The target is uroporphyrinogen-III synthase from Alphaproteobacteria.

Target sequence: MSDRSPTITKDPAFRPRIWVTRTSPDNEKTAGALRQLGFDALVLPALRVDGLPAKTLDEQPDAIVFTSVNGVRHHSICPAYLDIPVFAVGNRTAQSAALAGYTKVVSADGDVSDLERLIVQSLPPGSRILHLSARRPAGDLTGNLHRKGYRAIRMAVYETRENTVADLLANLPGLERIGGIMIHSPRAGRVVRCCLDKSPRRFDGIVYCISAAAAAPFVGMEGIDIRVAARPDEAAMLNLIGNT

Starting binder sequence: SSSSSSARRLRYYSALSSFSDVPRALYELREEYQSSSGGSEPTEEELEELRELYKVTLRVARRKFGGDTSDAEEQFKSRLARNFGAEAVEEVLR

Backbone model:
Amino acid sequence: MSDRSPTITKDPAFRPRIWVTRTSPDNEKTAGALRQLGFDALVLPALRVDGLPAKTLDEQPDAIVFTSVNGVRHHSICPAYLDIPVFAVGNRTAQSAALAGYTKVVSADGDVSDLERLIVQSLPPGSRILHLSARRPAGDLTGNLHRKGYRAIRMAVYETRENTVADLLANLPGLERIGGIMIHSPRAGRVVRCCLDKSPRRFDGIVYCISAAAAAPFVGMEGIDIRVAARPDEAAMLNLIGNT
Amino acid sequence: SSSSSSARRLRYYSALSSFSDVPRALYELREEYQSSSGGSEPTEEELEELRELYKVTLRVARRKFGGDTSDAEEQFKSRLARNFGAEAVEEVLR
């Protein structure tokens, strides 16, 4: 209550609008937190995650694998598969799979190597394994499993795309009205930098970055203030903004 | 589907407490909807059933995750758009 509006009432040059560039659903949580701090959140994602068309399988898999919450969020659920064992790379992905209705979810609680190990420990060779993945996944999980004697199939169910600079600029107010921009990834930073370079007005506010890597696209840009969160998490980002 | 059948489904949906029940119910409703209407636009009764499934999804997620329903909301919206079209998402969340 007492902290929600002090900067608005004290600094007539203050521009309370902050451009939230992260993807759904986290962008709405960020926007809510900003509004509680007294800012005007402009939600306009730099990237988007698109679901891909469903494909049919010839045979029911013996196991399903998720390496991202986005695979869970964007795949077509076949109700007949809800009782099939699911292996998730980490706890967040496992929780998301459980929320989607899968009843036999196991988390590797690690990285893809831990996931491969878990699968090998849990399933006999020859098992049919379906990886519901990004169009361009990191690494070669299905190839590695195939080399170990599994019948691994990868099905692309989502992809991450950059929103075009033209679309972003068409939906932004004049940049002179924006006091800050939040950057949660290097890729989002590169898209935003392109927007700033092509805007008819120069941005002269603050760029709040979750990491040094997210800040890199803005290094050397004149007239802006670059601030990097102490830790790569949302609380540190909000603390960075609240101390402005 | 009749008003009596819809009323029974609404009562059934409101009592669900398992995550696996929601996608099964959504799939069954999609099959019924496409069979009866050709898939053009959901009826008001179908929209009411979808709204009830959304409420149940949020209720179960809120209990399990301590009030953070963002993943449940995103998953349901994605499933709704895929099974019933983007316009249904707007109508259900209205």

Every structure described here, and every gain, loss or tie in binding, is a computed prediction rather than a measurement.

The first trial puts tyrosine in place of Phe65, in the binder's third helix, where the phenyl ring rests against the target's Gln95 and Leu99. With this swap, predicted binding to the target gets better. Tyrosine keeps both contacts and adds a hydrogen bond to the backbone of Gln95. The ring can go on covering the nonpolar leucine while its hydroxyl finds a polar partner, which may account for the gain in this pose. Tyr65 is carried forward, and this variant becomes the running best.

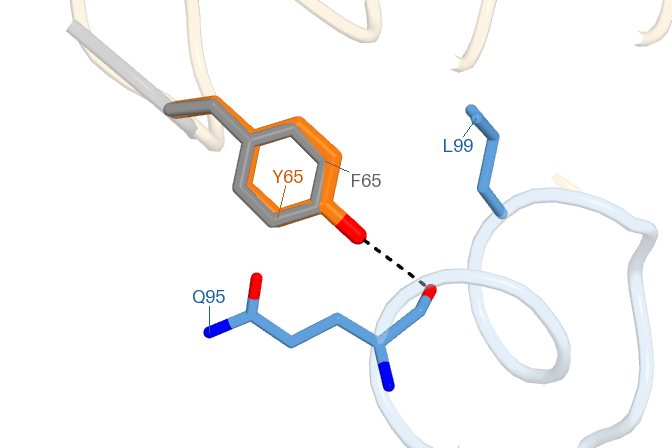
Tyrosine in place of Phe65 beside the target's Gln95 and Leu99, with the old side chain in gray, the new one in orange and target residues in blue. Throughout, dashed lines are the polar contacts of just the one model drawn; a bond that most other predictions lack is treated as absent in the text.

The second trial puts tyrosine in place of Thr57, a residue of the same binder helix that has no consistent contact with the target. Versus the running best, the Tyr57 variant is predicted to be the stronger binder. The longer side chain reaches the target's Leu99 and hydrogen-bonds to its backbone, so the likely benefit is that an idle position now takes part in the interface.

Other contacts shift too. The binder's Tyr27 takes over from Pro23 against the target's Ile77, and the binder's Arg82 meets the target's His74. Meanwhile Tyr65 leaves the target's Gln95, and the binder's Asp68 loses its salt bridge to the target's Lys29. Tyr57 is kept.

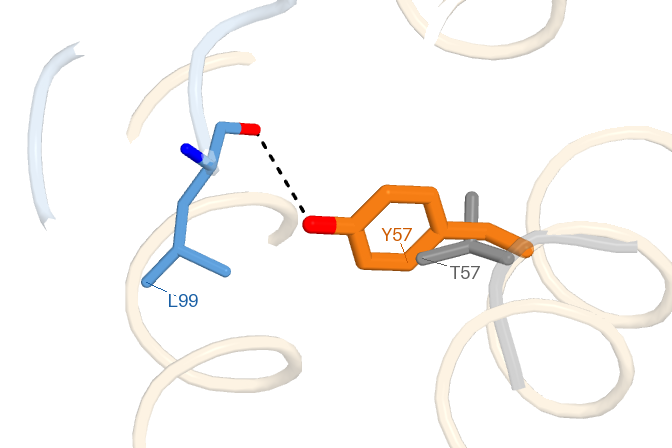
An overlay showing tyrosine in place of Thr57, near the target's Leu99.

The third trial puts asparagine in place of Asp71, in the binder's fourth helix. At this stage the aspartate forms a salt bridge with the target's Lys29. Against the running best, the swap is predicted to lose on binding by a wide margin. The variant has no reliable modelled placement on the target, so its contacts cannot be read. Asparagine is close to aspartate in size and shape but carries no charge, which suggests that the negative charge is what matters here. Asp71 stays.

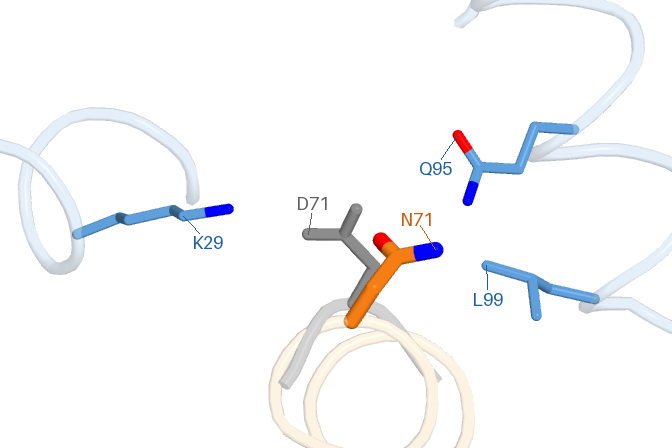
An overlay showing asparagine in place of Asp71, with the target's Lys29, Gln95 and Leu99.

The fourth trial puts aspartate in place of Arg30, in the binder's second helix. The arginine hydrogen-bonds to the backbone of Ile77, in a target loop. When it comes to this swap, predicted binding gets much worse, and no dependable pose emerges. Arginine is long and can donate a hydrogen bond to a backbone carbonyl, whereas aspartate is short, oppositely charged and normally only an acceptor. Losing the link to the loop is a plausible cause. The running best keeps Arg30.

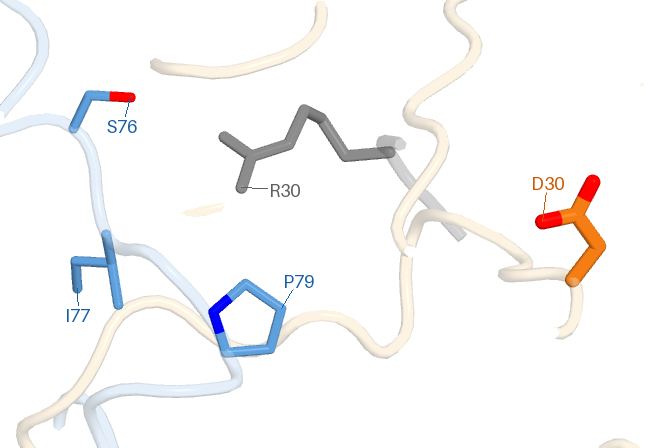
An overlay showing aspartate in place of Arg30, with the target's Ser76, Ile77 and Pro79.

The fifth trial makes two swaps in the binder: methionine in place of Tyr27, in the second helix, and valine in place of Glu74, in the fourth. Tyr27 lies against the target's Ile77, Pro79 and Leu82 and hydrogen-bonds to the backbone of Ala100, while Glu74 rests on the target's Pro25. Versus the running best, the double variant is expected to be a far weaker binder.

Its position on the target is left uncertain. Methionine gives up both the flat ring and the hydroxyl of tyrosine, and valine is shorter than glutamate and less suited to a helix. Either swap could do the damage, and this trial cannot separate them. Neither is kept.

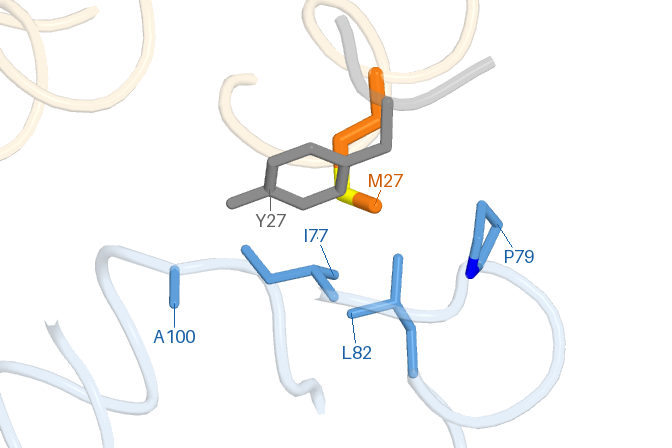
Methionine in place of Tyr27, with the target's Ile77, Pro79, Leu82 and Ala100.

The sixth trial returns to the binder's Arg30 and its hydrogen bond to the backbone of the target's Ile77, this time with tyrosine in its place. Against the running best, tyrosine loses heavily on predicted binding, and the complex cannot be modelled with confidence. Since a neutral aromatic residue fares poorly here as well as an acidic one, an added negative charge cannot be the whole explanation. The position probably depends on something both lack, such as arginine's flexible reach or its positively charged donor group. Arg30 remains.

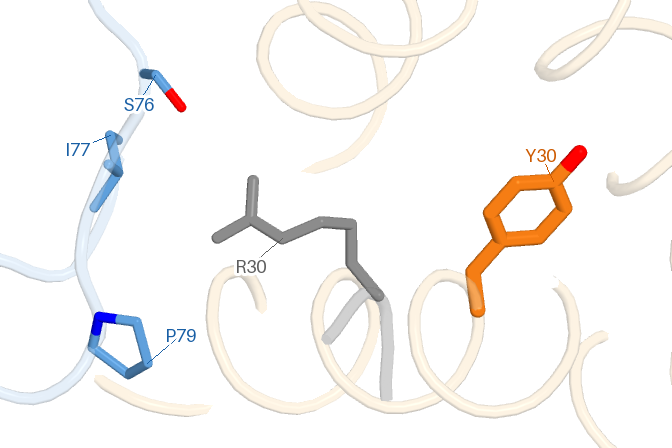
An overlay showing tyrosine in place of Arg30, with the target's Ser76, Ile77 and Pro79.

The seventh trial puts valine in place of Ser20, in the binder's second helix, where the serine sits against Gly101 in a target loop. With valine here, predicted binding gets much worse, and the variant finds no trustworthy pose. Glycine has no side chain, so a residue facing it comes close to the target's backbone. Valine branches right next to its own backbone and may be too bulky for that space, or may strain the binder's helix. Ser20 is retained.

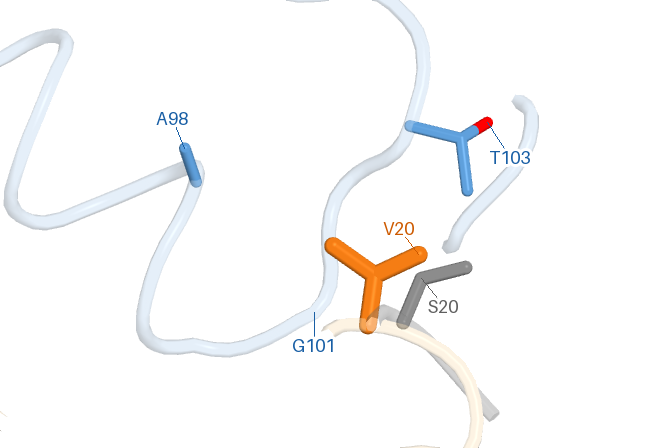
Valine in place of Ser20, with the target's Ala98, Gly101 and Thr103.

The eighth trial changes two residues in the binder's fourth helix, with leucine in place of Gln75 and tyrosine in place of Arg79. Gln75 hydrogen-bonds to the side chain and backbone of the target's Ser96 and touches Leu99. Arg79 hydrogen-bonds to the backbone of the target's Val72 and His75 and lies against Ile77. Versus the running best, this variant is predicted to be the stronger binder.

Leu75 nestles among the target's Val72, Arg73, Leu99 and Ala100, while Tyr79 only grazes Ile77. Elsewhere, the binder's Tyr65 regains the target's Gln95, and the binder's Asp68 and Asp71 form salt bridges with the target's Lys29 and Arg92, respectively. Ser20 eases away from the target's Gly101. Filling a largely nonpolar patch may be worth more than the hydrogen bonds given up, since those polar groups can also be satisfied by water. The gain belongs to the pair of swaps, however, and both are carried forward.

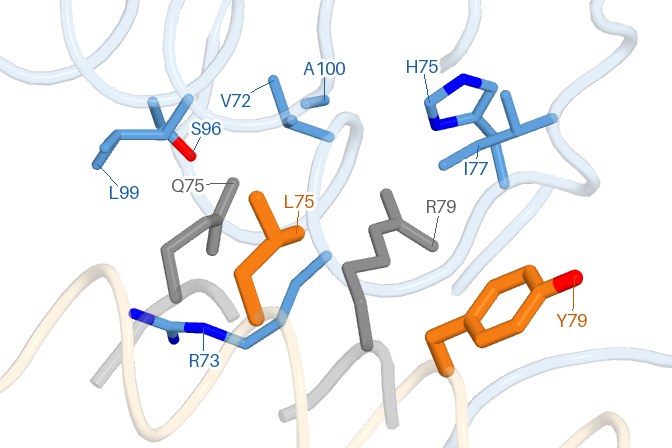
Leucine in place of Gln75 and tyrosine in place of Arg79, with the target's Val72, Arg73, His75, Ile77, Ser96, Leu99 and Ala100.

The ninth trial puts alanine in place of the binder's Ser20, which now only brushes the target's Gly101 and Thr103. Against the running best, alanine roughly ties on predicted binding. It keeps a faint contact with Thr103. The serine hydroxyl therefore seems dispensable, and the contrast with valine, although tested in an earlier design, suggests that the position mainly needs to be small. The running best keeps its serine.

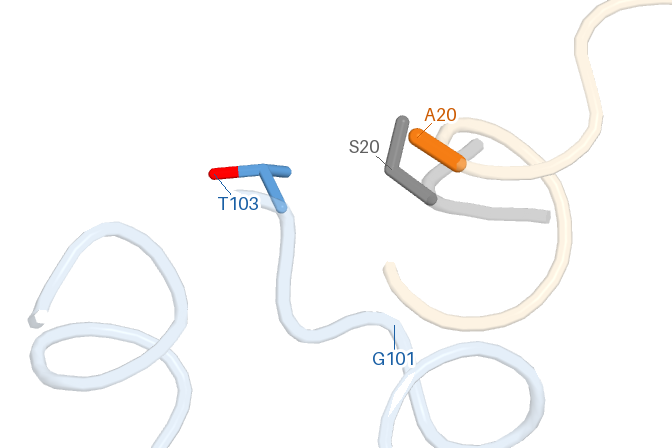
Alanine in place of Ser20, with the target's Gly101 and Thr103.

The tenth trial puts lysine in place of the binder's Tyr57, which by now both leans on the target's Leu99 and hydrogen-bonds to its backbone. When it comes to this swap, predicted binding gets far worse, with no settled placement on the target. Lysine is long and can donate hydrogen bonds, but it is flexible, charged and has no broad face to lay against a leucine. Tyrosine's advantage over both threonine and lysine probably comes from a rigid ring with a polar tip at the right distance. Tyr57 stays.

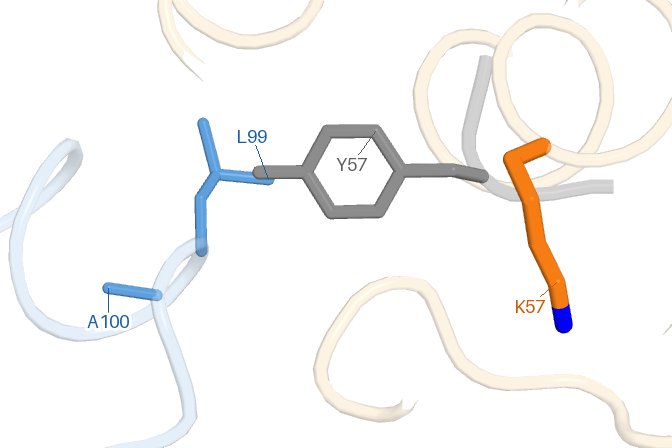
Lysine in place of Tyr57, with the target's Leu99 and Ala100.

The eleventh trial puts phenylalanine in place of the binder's Tyr65, reversing the first swap. In the running best, the tyrosine lies on the target's Gln95 and Leu99 but no longer shows its hydrogen bond. Versus that design, the Phe65 variant is expected to be about an equally good binder. Phenylalanine holds both contacts and also touches the target's Ala98. The ring appears to be sufficient now, so the value of the hydroxyl may depend on the surrounding design and its pose. Tyr65 is left in place.

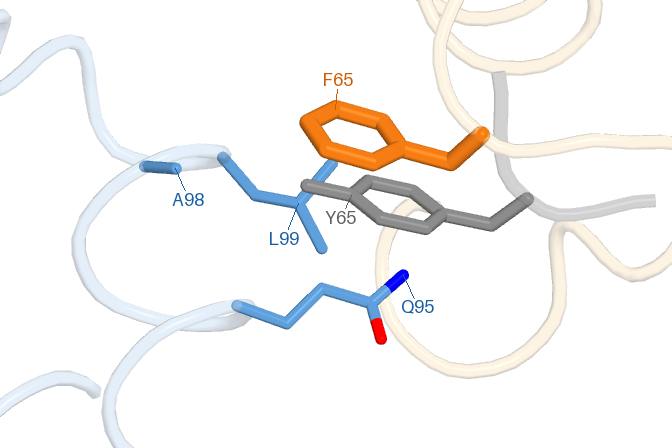
Phenylalanine in place of Tyr65, with the target's Gln95, Ala98 and Leu99.

The twelfth trial puts alanine in place of Pro23, in the binder's second helix, where the proline sits against the target's Ala100 and Gly101. Against the running best, alanine is predicted to win on binding. It makes only light contact with the target's Leu82, Ala100 and Gly101. The salt bridge to the target's Lys29 passes from the binder's Asp68 to Asp71, the binder's Arg82 gains a hydrogen bond to the target's Ser76, and Leu75 loses touch with the target's Val72.

Alanine's own contacts do not explain the gain. It favors helices and restores the backbone NH that proline lacks, so it may steady the helix or let it settle differently on the target. Ala23 is carried forward.

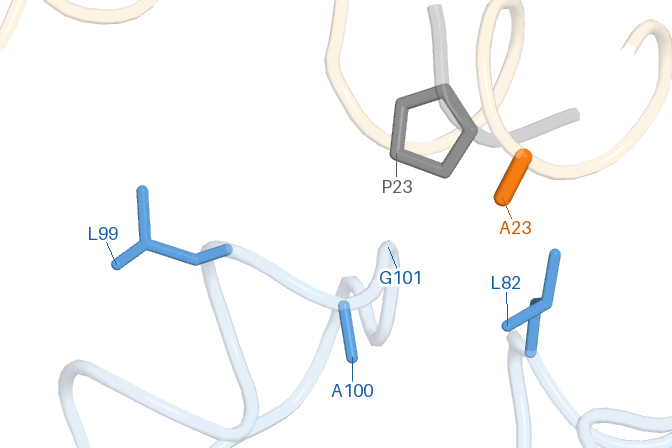
Alanine in place of Pro23, with the target's Leu82, Leu99, Ala100 and Gly101.

The thirteenth trial puts leucine in place of the binder's Tyr27, which in the running best rests on the target's Pro79. With this swap, predicted binding gets much worse. Leucine still touches Pro79 and also reaches the target's Ile77, while the binder's Tyr79 loses its contact with that isoleucine. These modest shifts hardly account for so large a drop. Aromatic rings pair well with proline rings, and leucine may be unable to reproduce that fit. The earlier methionine variant is consistent with this reading, though it carried a second swap. Tyr27 is retained.

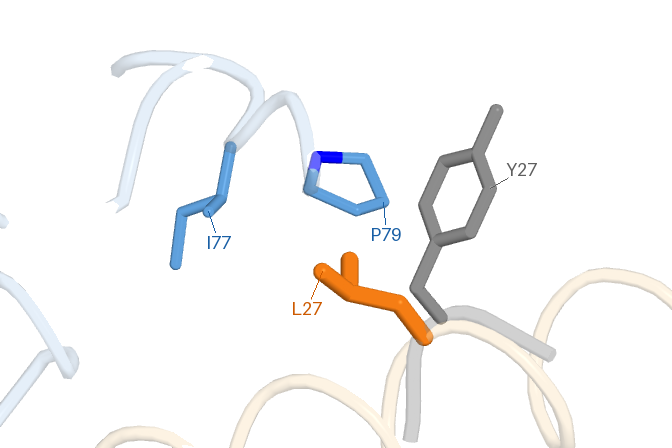
Leucine in place of Tyr27, with the target's Ile77 and Pro79.

The fourteenth trial puts serine in place of Ala61, a residue in the binder's third helix with no lasting target contact. Versus the running best, the Ser61 variant is predicted to bind about equally well. The serine just skims the target's Leu99, and the binder's Arg82 trades its hydrogen bond to the target's Ser76 for one to the backbone of Arg73. A small hydroxyl seems to be tolerated here without finding a useful partner. Ala61 stays.

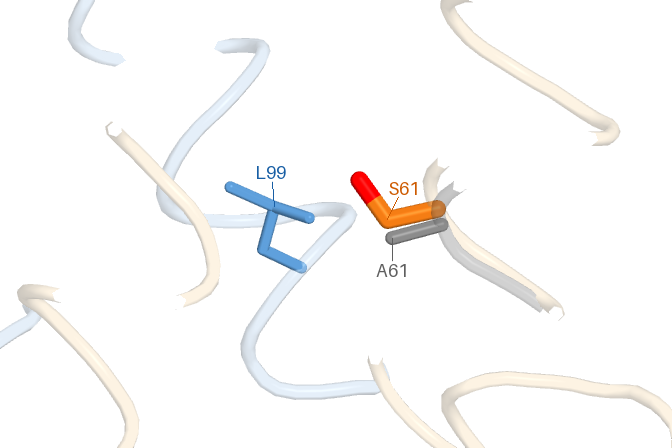
Serine in place of Ala61, near the target's Leu99.

The fifteenth trial puts methionine in place of both Phe19, in the binder's second helix, and Leu75, in its fourth. Phe19 covers the target's Ala98 and Leu99, and Leu75 contacts the target's Arg73, Leu99 and Ala100. Against the running best, the pair loses on predicted binding.

Met19 touches only Leu99, and Met75 lies against Arg73 and Ser96, away from Leu99 and Ala100. The binder's Tyr57 no longer presses on Leu99, and its Ser78 and Arg82 lose their hydrogen bonds to the target's Arg73 backbone and Ser76, respectively. The flexible methionines probably enclose Leu99 less well than the residues they replace, although the loss cannot be assigned to either one. Neither swap is kept.

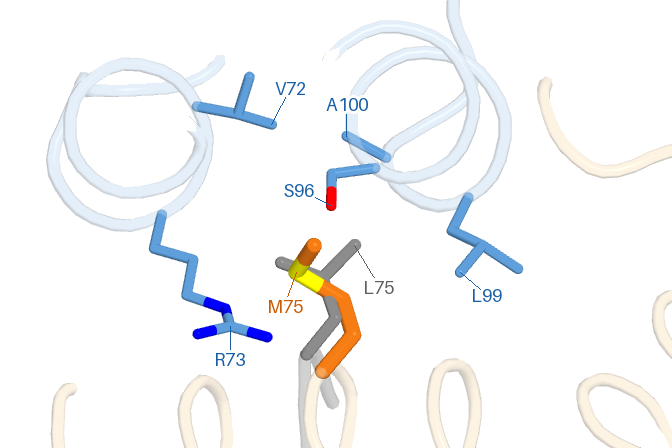
Methionine in place of Leu75, with the target's Val72, Arg73, Ser96, Leu99 and Ala100.

The best design overall is the one from the twelfth trial, which differs from the start by Ala23, Tyr57, Tyr65, Leu75 and Tyr79. It is predicted to bind far better than the starting design, and its interface is modelled with confidence.

Final binder sequence: SSSSSSARRLRYYSALSSFSDVARALYELREEYQSSSGGSEPTEEELEELRELYKVYLRVARRKYGGDTSDAEELFKSYLARNFGAEAVEEVLR

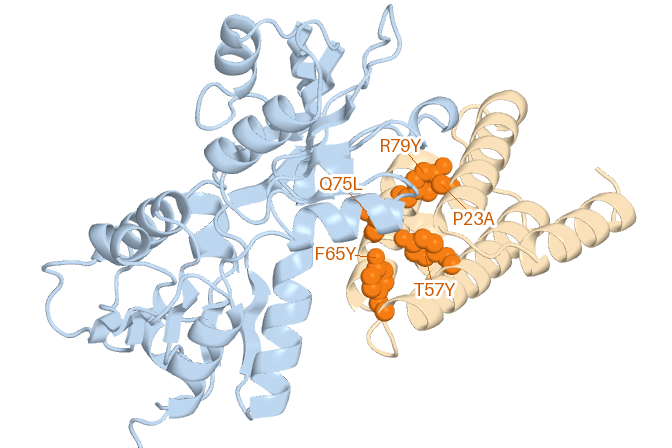
The whole final complex, with the target in pale blue, the binder in pale orange and the side chains that differ from the start as orange spheres.

On this target, the predictions favor a binder that surrounds Leu99 with aromatic and nonpolar side chains. The binder's Phe19, Tyr57, Tyr65 and Leu75 all converge there. Position 57 does best with tyrosine, which also hydrogen-bonds to the target's backbone, while position 65 accepts either aromatic residue tried once the other contacts are in place. Leucine at 75 is favored together with tyrosine at 79, which meets the target's Ile77. Nearby, the predictions favor tyrosine at binder position 27, against the target's Pro79.

Among the binder's polar residues, they favor a negative charge at 71, near the target's Lys29, and arginine at 30, even though Arg30 is not among the final model's steady contacts. The binder's Arg24 pairs with the target's Asp83, and Ser78 and Arg82 hydrogen-bond along the target's stretch from Arg73 to Ser76, though none of these binder positions was varied. Small residues suit the remaining sites: serine or alanine at 20 and 61, and alanine rather than proline at 23.

The predictions argue against valine at binder position 20, leucine at 27, aspartate or tyrosine at 30, lysine at 57 and asparagine at 71. They also disfavor methionine at 27 combined with valine at 74, and methionines at 19 and 75 together.